# A nanobody against the helical face of a nematode nucleotide hydrolase

The site posed a problem of mixed chemistry. Aromatic and aliphatic side chains lay among charged and polar ones, on helices bordered by strands and a loop. A binder had to cover the nonpolar surface without cutting polar groups off from water and leaving them unpaired. The target was putative 2'-deoxynucleoside 5'-phosphate N-hydrolase 1 from Chromadorea, and the binder was a nanobody.

Target sequence: VFILLLGMRIYFCGSIRAGRSDANLYKEIIAKLSGYGEVLTEHIGLDEPWNAPHLCAFASGQGSIDKDKCIFETDMNWLHSSNVVVAECTVPSLGVGFELGVAWKLDLPTLVLYRPADAHVSGLSALIRGAPSKKWHIVDYKGINDLDEYFTSFFTQYAPKK

Starting nanobody: EVQLVESGGGLVQPGGSLRLSCAASGFEGNVIFMGWFRQAPGQEREFVALIFFTFGSTDYEDSAKGRFTISRDNAKNTVYLQMNSLKPEDTGVYFCAAHAREAGSGGLANYWGQGTQVTVSS

Modelled complex:
Amino acid sequence: VFILLLGMRIYFCGSIRAGRSDANLYKEIIAKLSGYGEVLTEHIGLDEPWNAPHLCAFASGQGSIDKDKCIFETDMNWLHSSNVVVAECTVPSLGVGFELGVAWKLDLPTLVLYRPADAHVSGLSALIRGAPSKKWHIVDYKGINDLDEYFTSFFTQYAPKK
Amino acid sequence: EVQLVESGGGLVQPGGSLRLSCAASGFEGNVIFMGWFRQAPGQEREFVALIFFTFGSTDYEDSAKGRFTISRDNAKNTVYLQMNSLKPEDTGVYFCAAHAREAGSGGLANYWGQGTQVTVSS
């Protein structure tokens, strides 16, 4: 009965420089999100050998392609084609911040996940936590087991009406 | 089914111009970019130019810069390569290529046309 959610495109972003424990957490988050739709992720889709090397090999086999431009265009294409955004913001990332700024401008439903106990002392940026929109949802959580009810609530609210 | 159909190739004298066209159809997912690659006899296929679909940014291999212009007509779903100041070294089969998201997955795939011959000779 989860088939009703298979049409959703979910842009997931998080810091690619997160430590080993956050890397495992991101994999678990992506696994849970996959139950709600197709997960588009800047890290997994670009850095995995089967996805990221394909883009680089195809476009940059001659050594003349601007790799940063390719990454930017690919990520922005995915973000613009997404129905919702989910971001894990505990480890600071300029890239995630940029993507969230674009998501806000595009008026995309956005779920920001943050772990205060594990976070840098500076906390979550006020530009993220304080963004004005009824589609902008900040969740402070402790671990992966806390997320199921937040995901259920978020995706029920924004599931495609067809 | 995805199809890329090239046209506009031919025989031209050095210094001449050609305009290649690539008509695209059958894409179910978003196209990231389309572009042109060329292959001379006995050589590997080489990047020539590409255009990104989201913001229209372009990129060119070094010898094409200043001479070739890639452009896109969304109304006709067609990508063009305007080639000016052609040299014998530009001779080869020019392939249209597309890099696009596959329907029903997050994966990316490459698509190729059949190629169009460009010959630059006195």
């Amino acid at each position: 009965v989860f088939i009703l959610l298979l049409g959703m495109r979910i842009y997931f972003c998080g810091s690619i420089r997160a430590g080993r424990s956050d890397a495992n957490l991101y994999k678990e988050i992506i696994a849970k999100l996959s139950g709600y739709g197709e997960v588009l992720t800047e890290h997994i889709g670009l850095d995995e050998p089967w996805n990221a090397p394909h883009l680089c090999a195809f476009a940059s086999g001659q050594g003349s392609i601007d790799k940063d431009k390719c990454i930017f265009e690919t990520d922005m294409n995915w973000l613009h084609s997404s129905n919702v955004v989910v971001a894990e913001c505990t480890v600071p990332s300029l890239g995630v911040g940029f993507e969230l700024g674009v998501a806000w401008k595009l008026d995309l439903p956005t779920l920001v996940l943050y772990r205060p106990a594990d976070a840098h002392v500076s906390g979550l940026s006020a530009l993220i936590r304080g963004a004005p929109s009824k589609k902008w949802h900040i969740v402070d959580y402790k671990g992966i087991n806390d997320l199921d009810e937040y995901f259920t609530s978020f995706f029920t609210q924004y599931a495609p009406k067809k | 089914e995805v199809q890329l159909v090239e046209s506009g190739g031919g025989l031209v004298q050095p210094g001449g111009s050609l305009r290649l066209s690539c008509a695209a159809s059958g894409f179910e997912g978003n196209v990231i970019f389309m572009g042109w690659f060329r292959q001379a006899p006995g050589q590997e296929r080489e990047f020539v130019a590409l255009i990104f679909f989201t913001f229209g940014s372009t990129d060119y291999e070094d010898s094409a810069k200043g001479r070739f212009t890639i452009s896109r007509d969304n109304a006709k779903n067609t990508v063009y390569l305007q080639m000016n100041s052609l040299k014998p070294e530009d001779t080869g089969v020019y392939f249209c290529a597309a890099h696009a998201r596959e329907a029903g997955s997050g994966g990316l795939a490459n698509y190729w046309g059949q190629g169009t011959q460009v010959t630059v000779s006195s």

Every structure and every effect on binding was computed, not measured. A script chose the edits, and each candidate was built on and compared with the working design, the best one up to that point. Residues were numbered sequentially along each chain, not by an antibody scheme.

## The binder's CDR2 and CDR1 loops

The first candidate combined T54V and S57L in CDR2 and was predicted to bind worse than the starting nanobody. Both edits replaced a small hydroxyl-bearing side chain with a hydrocarbon, giving up the ability to form side-chain hydrogen bonds. Neither sequence could be placed reliably on the target, however, so no contacts were available to explain the difference. The starting sequence remained the working design.

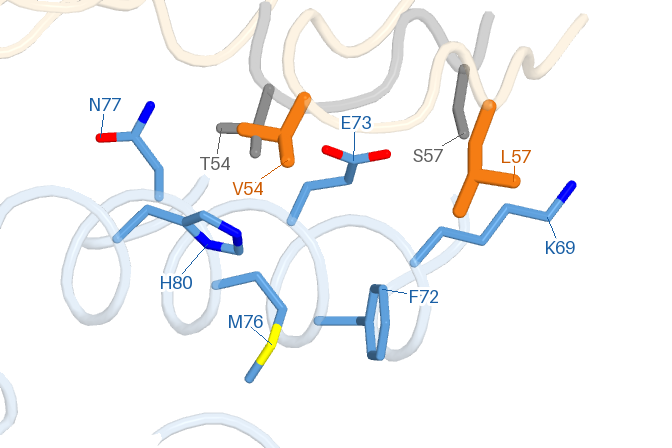
T54V and S57L near target residues E73, M76, N77 and H80, with old side chains in gray, new ones in orange and the target's residues in blue. Only one of the repeated predictions is pictured each time, with dashes for its possible hydrogen bonds; some don't hold up in repeat predictions, and the text doesn't count them.

N30P, in CDR1, was predicted to boost binding. The nanobody now had a well-defined position on the target, with its new proline resting against the target's R9 and S81. Proline restricts the backbone and offers a compact nonpolar ring, so it may have held the loop in a shape that suited this edge of the site. The edit was carried forward.

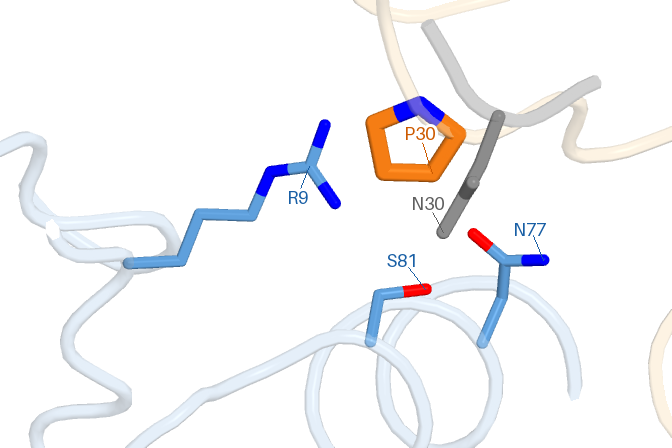
N30P with target residues R9, N77 and S81.

With G29D and V31T, also in CDR1, predicted binding was essentially unchanged. The binder's G29 had only grazed the target's R9, whereas D29 formed a salt bridge with it. The new carboxylate also lay close to the like charge of the target's E38, and the binder's P30 lost its contact with R9, so gain and cost plausibly cancelled. Threonine at binder position 31 kept valine's hydrogen bond to the target's N77, a bond made through the binder's backbone. Neither edit was kept.

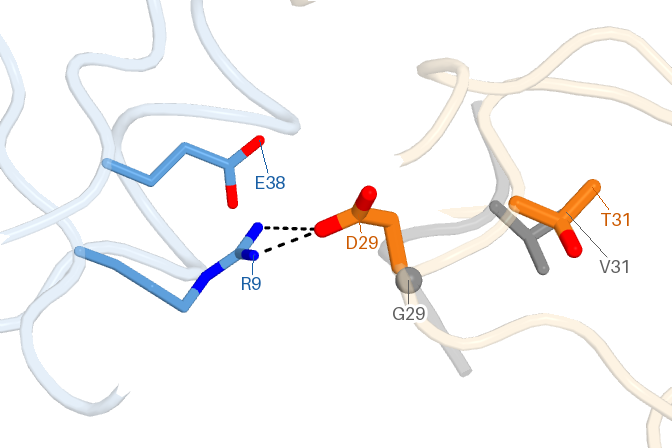
G29D and V31T with target residues R9 and E38.

## CDR3 and the target's acidic edge

The CDR3 pair G106Y and N110F was predicted to diminish binding sharply. The binder's G106 had lightly touched the target's E38 and E42, and its N110 had lain against the target's F58. With aromatic rings at both positions, no dependable bound arrangement emerged. Crowding or the loss of glycine's backbone freedom could have been responsible, but the two edits could not be judged separately, and both were dropped.

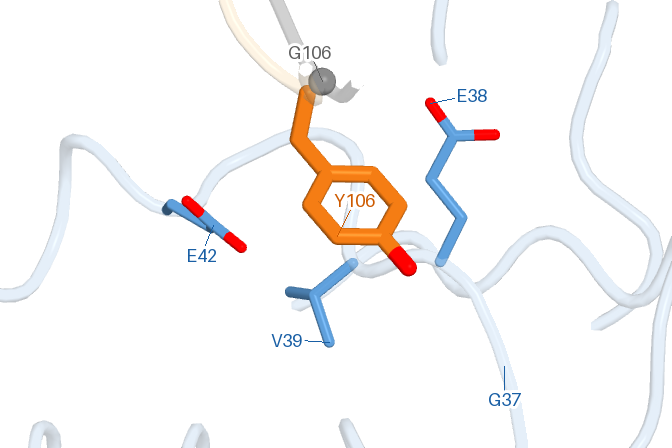
G106Y with target residues G37, E38, V39 and E42.

A candidate carrying V31W in CDR1 and G104Y in CDR3 was predicted to bind worse. The binder's V31 had used its backbone to bond to the target's N77, while its G104 had made no lasting contact. After the edits, the nanobody's placement became uncertain. Neither position had shown side-chain packing for a large ring to extend, which suggested that the added bulk had little to gain. The working design stayed as it was.

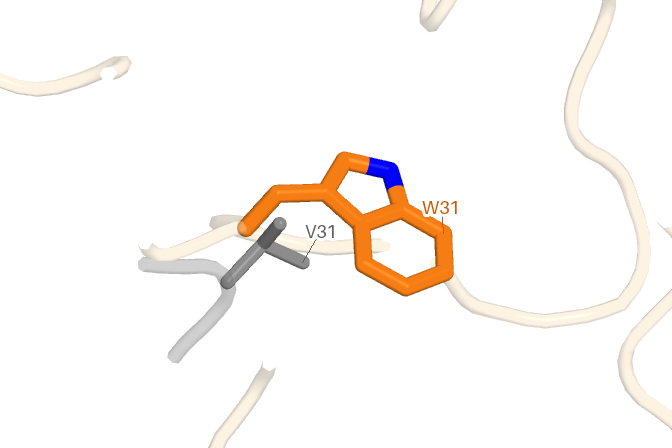
V31W, with no target residue near enough to be drawn.

A97L and G106N, both in CDR3, were together predicted to diminish binding. The binder's A97, at the base of the loop, had no consistent target partner at this stage, and its G106 lay just within reach of the target's E38 and E42. The edited nanobody could not be positioned with confidence. Enlarging either small residue might have altered the loop's shape, although the contacts did not settle the cause. The pair was discarded.

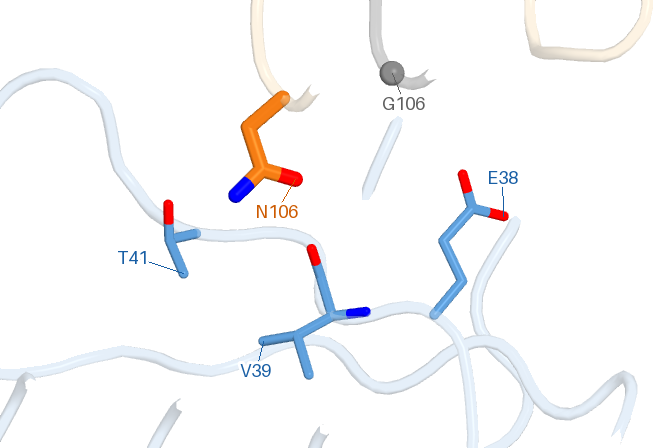
G106N with target residues E38, V39 and T41.

Tried alone, G106I gave a nanobody predicted to bind worse. Isoleucine pressed against the target's E38 and L40, a fuller contact than glycine had made, and the binder's D59 gained a hydrogen bond to the backbone of the target's D66. In exchange, the binder's R101 lost its hydrogen bond to the backbone of the target's V39 and its packing against L40, and the binder's P30 came away from the target's R9. The new side chain appeared to displace more useful interactions than it supplied. Glycine was retained, and the results with tyrosine and asparagine were also consistent with a need for a small, flexible residue here.

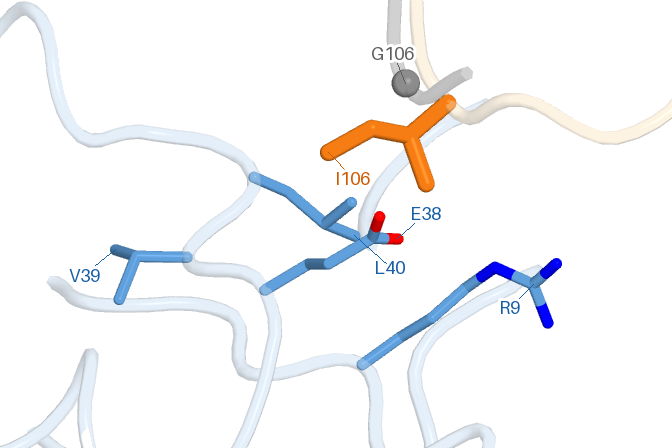
G106I with target residues R9, E38, V39 and L40, the old binder superimposed on the new pose.

## The loops over the target's helices

F52S in CDR2 and H99G in CDR3 were predicted to diminish binding greatly. The binder's F52 had lain across the target's K69 and E73, whose side chains offer nonpolar carbon beneath their charged tips. The binder's H99 had only brushed the target's H54. Without these rings, no clear binding geometry remained. Lost phenylalanine packing was a plausible cause, although a glycine might also have loosened CDR3. Neither edit was adopted.

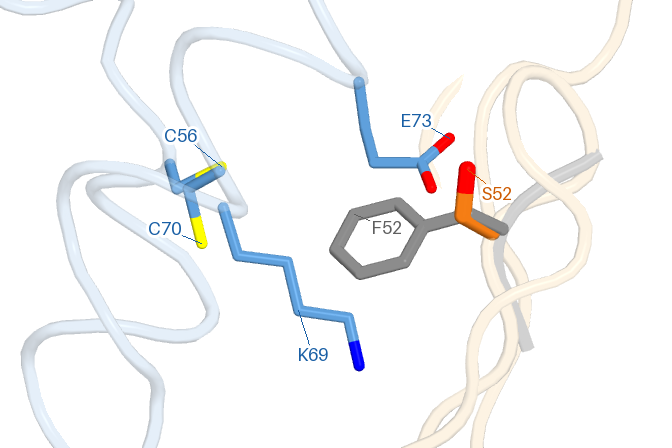
F52S with target residues C56, K69, C70 and E73, the variant superimposed on the earlier design's pose.

At the same positions, F52Y and H99L were predicted to boost binding. Tyrosine preserved the contacts with the target's K69 and E73, added packing against C70 and formed a hydrogen bond to that residue's backbone. Leucine traded histidine's marginal contact for packing against the target's F58, a natural partner for an aliphatic side chain. Elsewhere, the binder's F33 reached the target's C70, while the binder's F55 left the target's F72. Either edit could have supplied the gain, and both entered the working design.

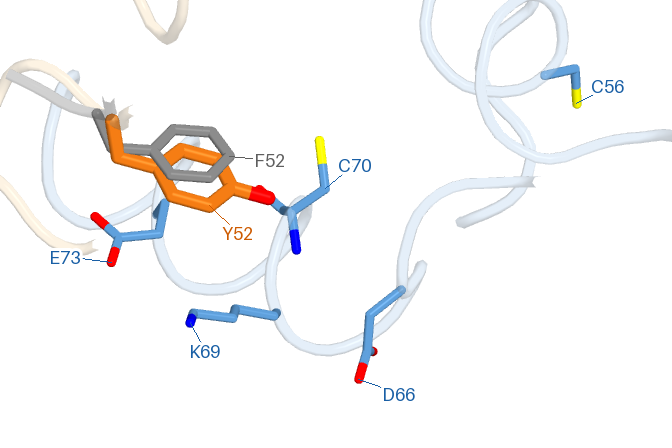
F52Y with target residues D66, K69, C70 and E73.

The next candidate, with D59Y in CDR2 and L108S in CDR3, was predicted to bind far worse. The binder's D59 had made only glancing contact with the target's D66 and K69. Its L108, by contrast, had nestled among the target's H54, L55, T74 and W78, with a backbone hydrogen bond to H54. The variant had no trustworthy placement. Serine was probably too small and polar for that largely nonpolar hollow, though a cost from the tyrosine could not be excluded. Both edits were set aside.

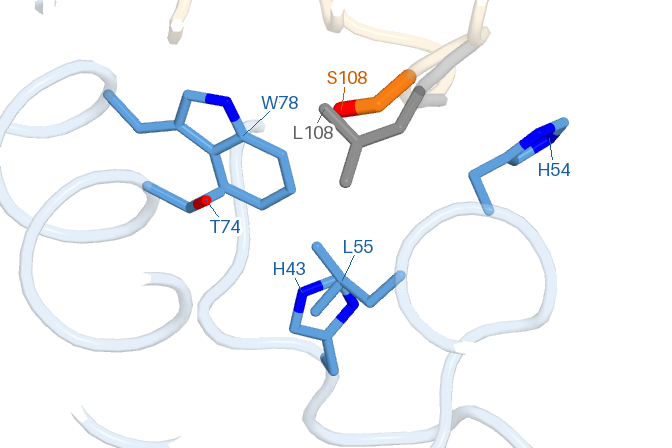
L108S with target residues H54, L55, T74 and W78, the variant overlaid on the earlier design's pose.

Combining I32Y in CDR1 with N110T in CDR3 was predicted to diminish binding severely. The binder's I32 had fitted against the target's T74 and N77, and its N110 had hydrogen-bonded to the target's H54 while touching F58. The edited sequence yielded no reliable complex. Tyrosine may have been too long for the space beside the helix, or the shorter, branched threonine may have failed to reach asparagine's partners. The working design kept both original residues.

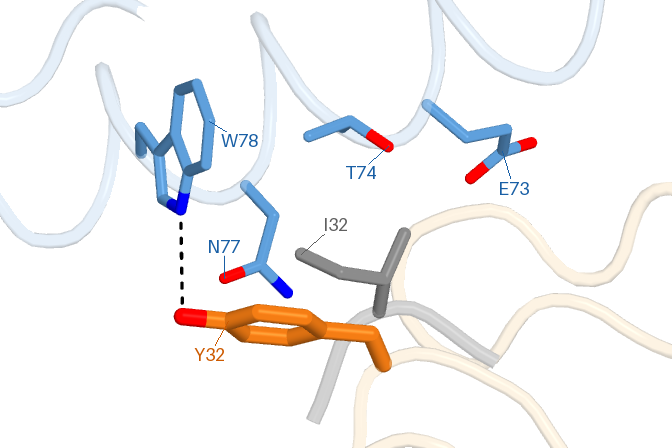
I32Y with target residues E73, T74, N77 and W78.

With L50F and Y52R in CDR2, the nanobody was predicted to bind much worse. The binder's L50 had met the target's I65 in a simple hydrocarbon contact, and its Y52 had covered the target's K69, C70 and E73. Although arginine could in principle have paired with E73, the bound orientation became uncertain. A flexible charged chain was perhaps a poor substitute for a flat ring, and phenylalanine may have crowded I65. The candidate was not taken further.

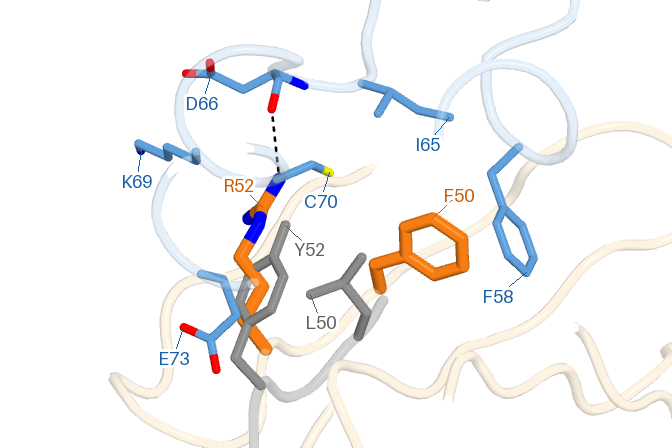
Y52R and L50F with target residues F58, I65, K69, C70 and E73.

## Around the target's N77 and W78

The single CDR2 edit T54I was predicted to leave binding about the same. Threonine had both touched and hydrogen-bonded to the target's N77. Isoleucine gave up the bond but extended the packing to the target's H80, apparently an even trade between a polar interaction and more nonpolar contact. Threonine stayed in the working design.

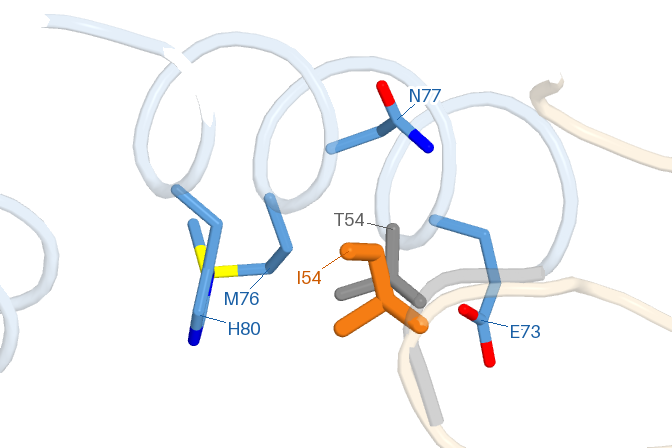
T54I with target residues E73, M76, N77 and H80.

R101N and L108I in CDR3 produced a candidate predicted to bind better. The binder's R101 had formed a salt bridge with the target's E38 and leaned on L40 and W78, whereas the shorter asparagine hydrogen-bonded to the target's N77 and W78. Isoleucine at binder position 108 stayed against the target's H54 and W78, without leucine's backbone bond or its contacts with L55 and T74. The binder's F55 also regained the target's F72. A compact amide may have suited this space better than a long charged chain, which is costly to immobilize and strip of water, but neither edit was tested alone. Both were carried forward.

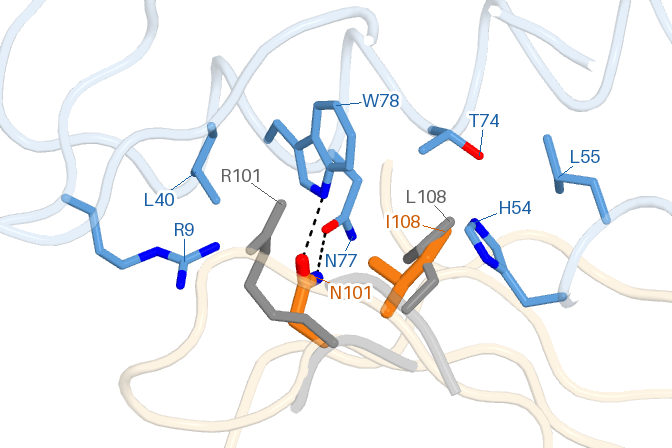
R101N and L108I with target residues L40, H54, L55, T74, N77 and W78.

Y52N and T54M in CDR2 were predicted to diminish binding by a wide margin. The binder's Y52 had supplied packing along the target's K69, C70 and E73, plus the bond to C70's backbone. Its T54 had bonded to the target's N77 and by now also touched H80. No convincing placement survived the edits. Since position 54 had tolerated isoleucine, suspicion fell mainly on the lost ring, although methionine was never tried separately. Both edits were rejected.

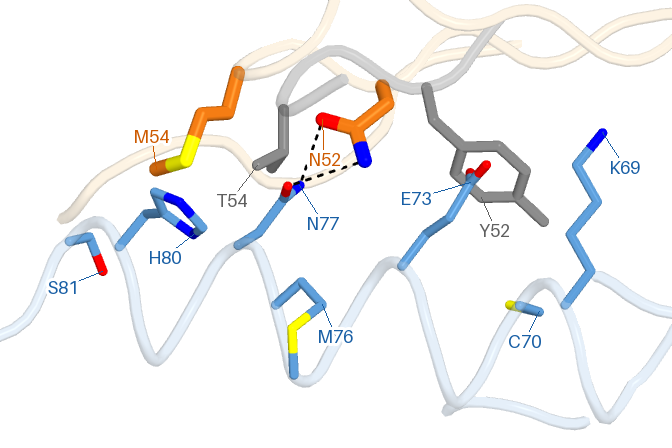
T54M and Y52N with target residues K69, C70, E73, N77 and H80.

With Y52I as its only edit, the following candidate was predicted to bind far worse. Tyrosine's fit against the target's K69, C70 and E73 gave way to an unresolved binding mode. This result isolated binder position 52 and suggested that hydrophobicity alone was insufficient. Phenylalanine and tyrosine had both supported a defined complex, while no candidate with serine, arginine, asparagine or isoleucine had, pointing to a need for a flat aromatic face. Tyrosine was retained.

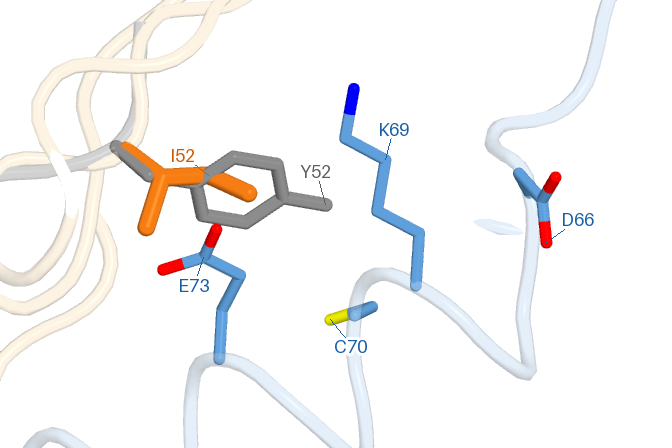
Y52I with target residues D66, K69, C70 and E73, the variant placed on the earlier design's pose.

I32H in CDR1 was predicted to diminish binding. Isoleucine had rested against the target's T74 and N77, whereas histidine lay against T74 and W78 and hydrogen-bonded to N77 and W78. The binder's T54 also gained a bond to the backbone of the target's N77, and its N110 gained contact with the target's H54. Even a like-charge approach between the binder's D59 and the target's D66 disappeared.

Against those gains, the backbone-to-backbone bond between the binder's F47 and the target's G63 was lost, as was the bond from the binder's Y52 to the target's C70. Histidine may have shifted the nanobody's seating, or its new bonds may not have repaid the cost of burying a polar ring. Isoleucine stayed.

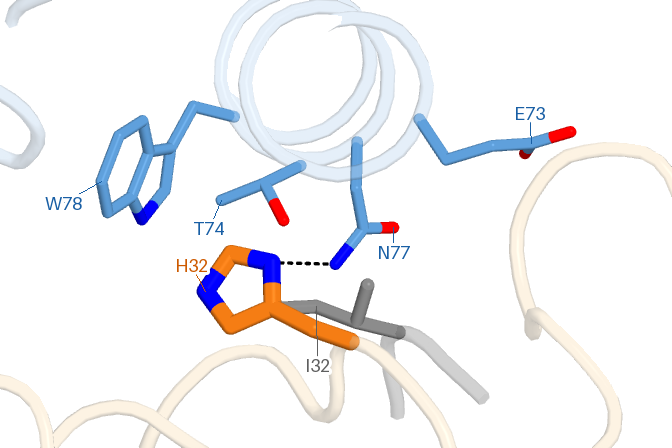
I32H with target residues E73, T74, N77 and W78.

## The margins of CDR1 and CDR3

E28T in CDR1 and E102P in CDR3 were predicted to boost binding. Their own contacts did not explain this, since binder position 28 had no persistent partner before or after, and position 102 only skimmed the target's E38 in both forms. Nearby, however, the binder's N101 gained hydrogen bonds to the target's R9 and E38, and the backbone of the binder's G104 bonded to E38.

Farther away, the binder's F47 and F55 lost packing against the target's G63 and F72, respectively, and the binder's D59 no longer sat close to the target's D66. Proline may have shaped CDR3, and removing negative charge may have eased its approach to the acidic edge, but the edits' contributions were not separated. Both were kept.

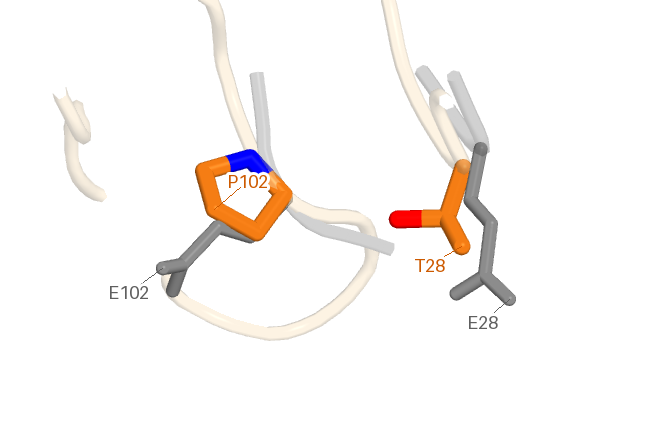
E102P and E28T, with no target residue close enough to be drawn.

## The whole interface

The best design overall carried E28T, N30P, F52Y, H99L, R101N, E102P and L108I. It was predicted to bind far better than the starting nanobody, and its interface was modelled with confidence.

Final nanobody: EVQLVESGGGLVQPGGSLRLSCAASGFTGPVIFMGWFRQAPGQEREFVALIYFTFGSTDYEDSAKGRFTISRDNAKNTVYLQMNSLKPEDTGVYFCAALANPAGSGGIANYWGQGTQVTVSS

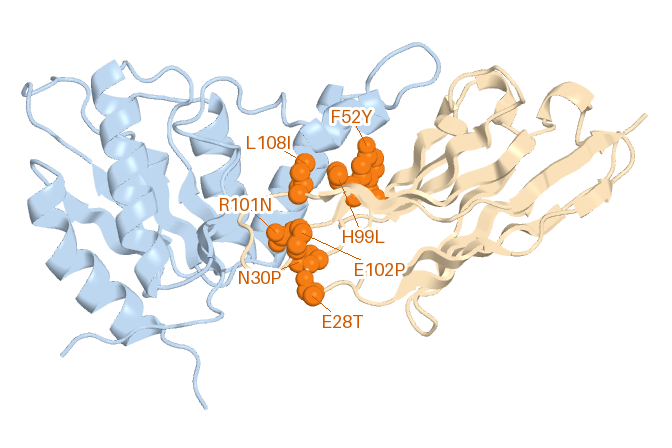
The whole final complex, with the target in pale blue, the binder in pale orange and the side chains that differ from the start as orange spheres.

In this model, the target's F58 was surrounded by the binder's F33, A97, L99 and N110, together with framework residues F37 and W112. The binder's F33, F47 and L50 covered the target's I65, and the binder's F55 lay against the target's M76 and H80. Hydrogen bonds ran from the binder's V31 backbone and T54 to the target's N77, and from its S57 to the target's E73. The target's E38 accepted bonds from the backbone of the binder's G104, S105 and G106.

Over the helices, the predictions favored an aromatic ring at binder position 52 and aliphatic side chains at positions 32, 99 and 108, the last three facing the target's T74, F58 and W78, respectively. Toward the strands, they favored a binder with proline at 30, a short neutral amide at 101, glycine at 106 and uncharged residues at 28 and 102. Position 54 accepted either threonine or isoleucine. The evidence was most direct for positions 30, 32, 52, 54 and 106, where single edits were tried.

The predictions disfavored removing the ring at binder position 52, placing a polar ring at 32, adding bulk at 106 and, less certainly, putting a small polar residue at 108. They also gave no automatic reward to an extra salt bridge, hydrogen bond or packing contact, each of which had to be weighed against what it displaced elsewhere in the interface.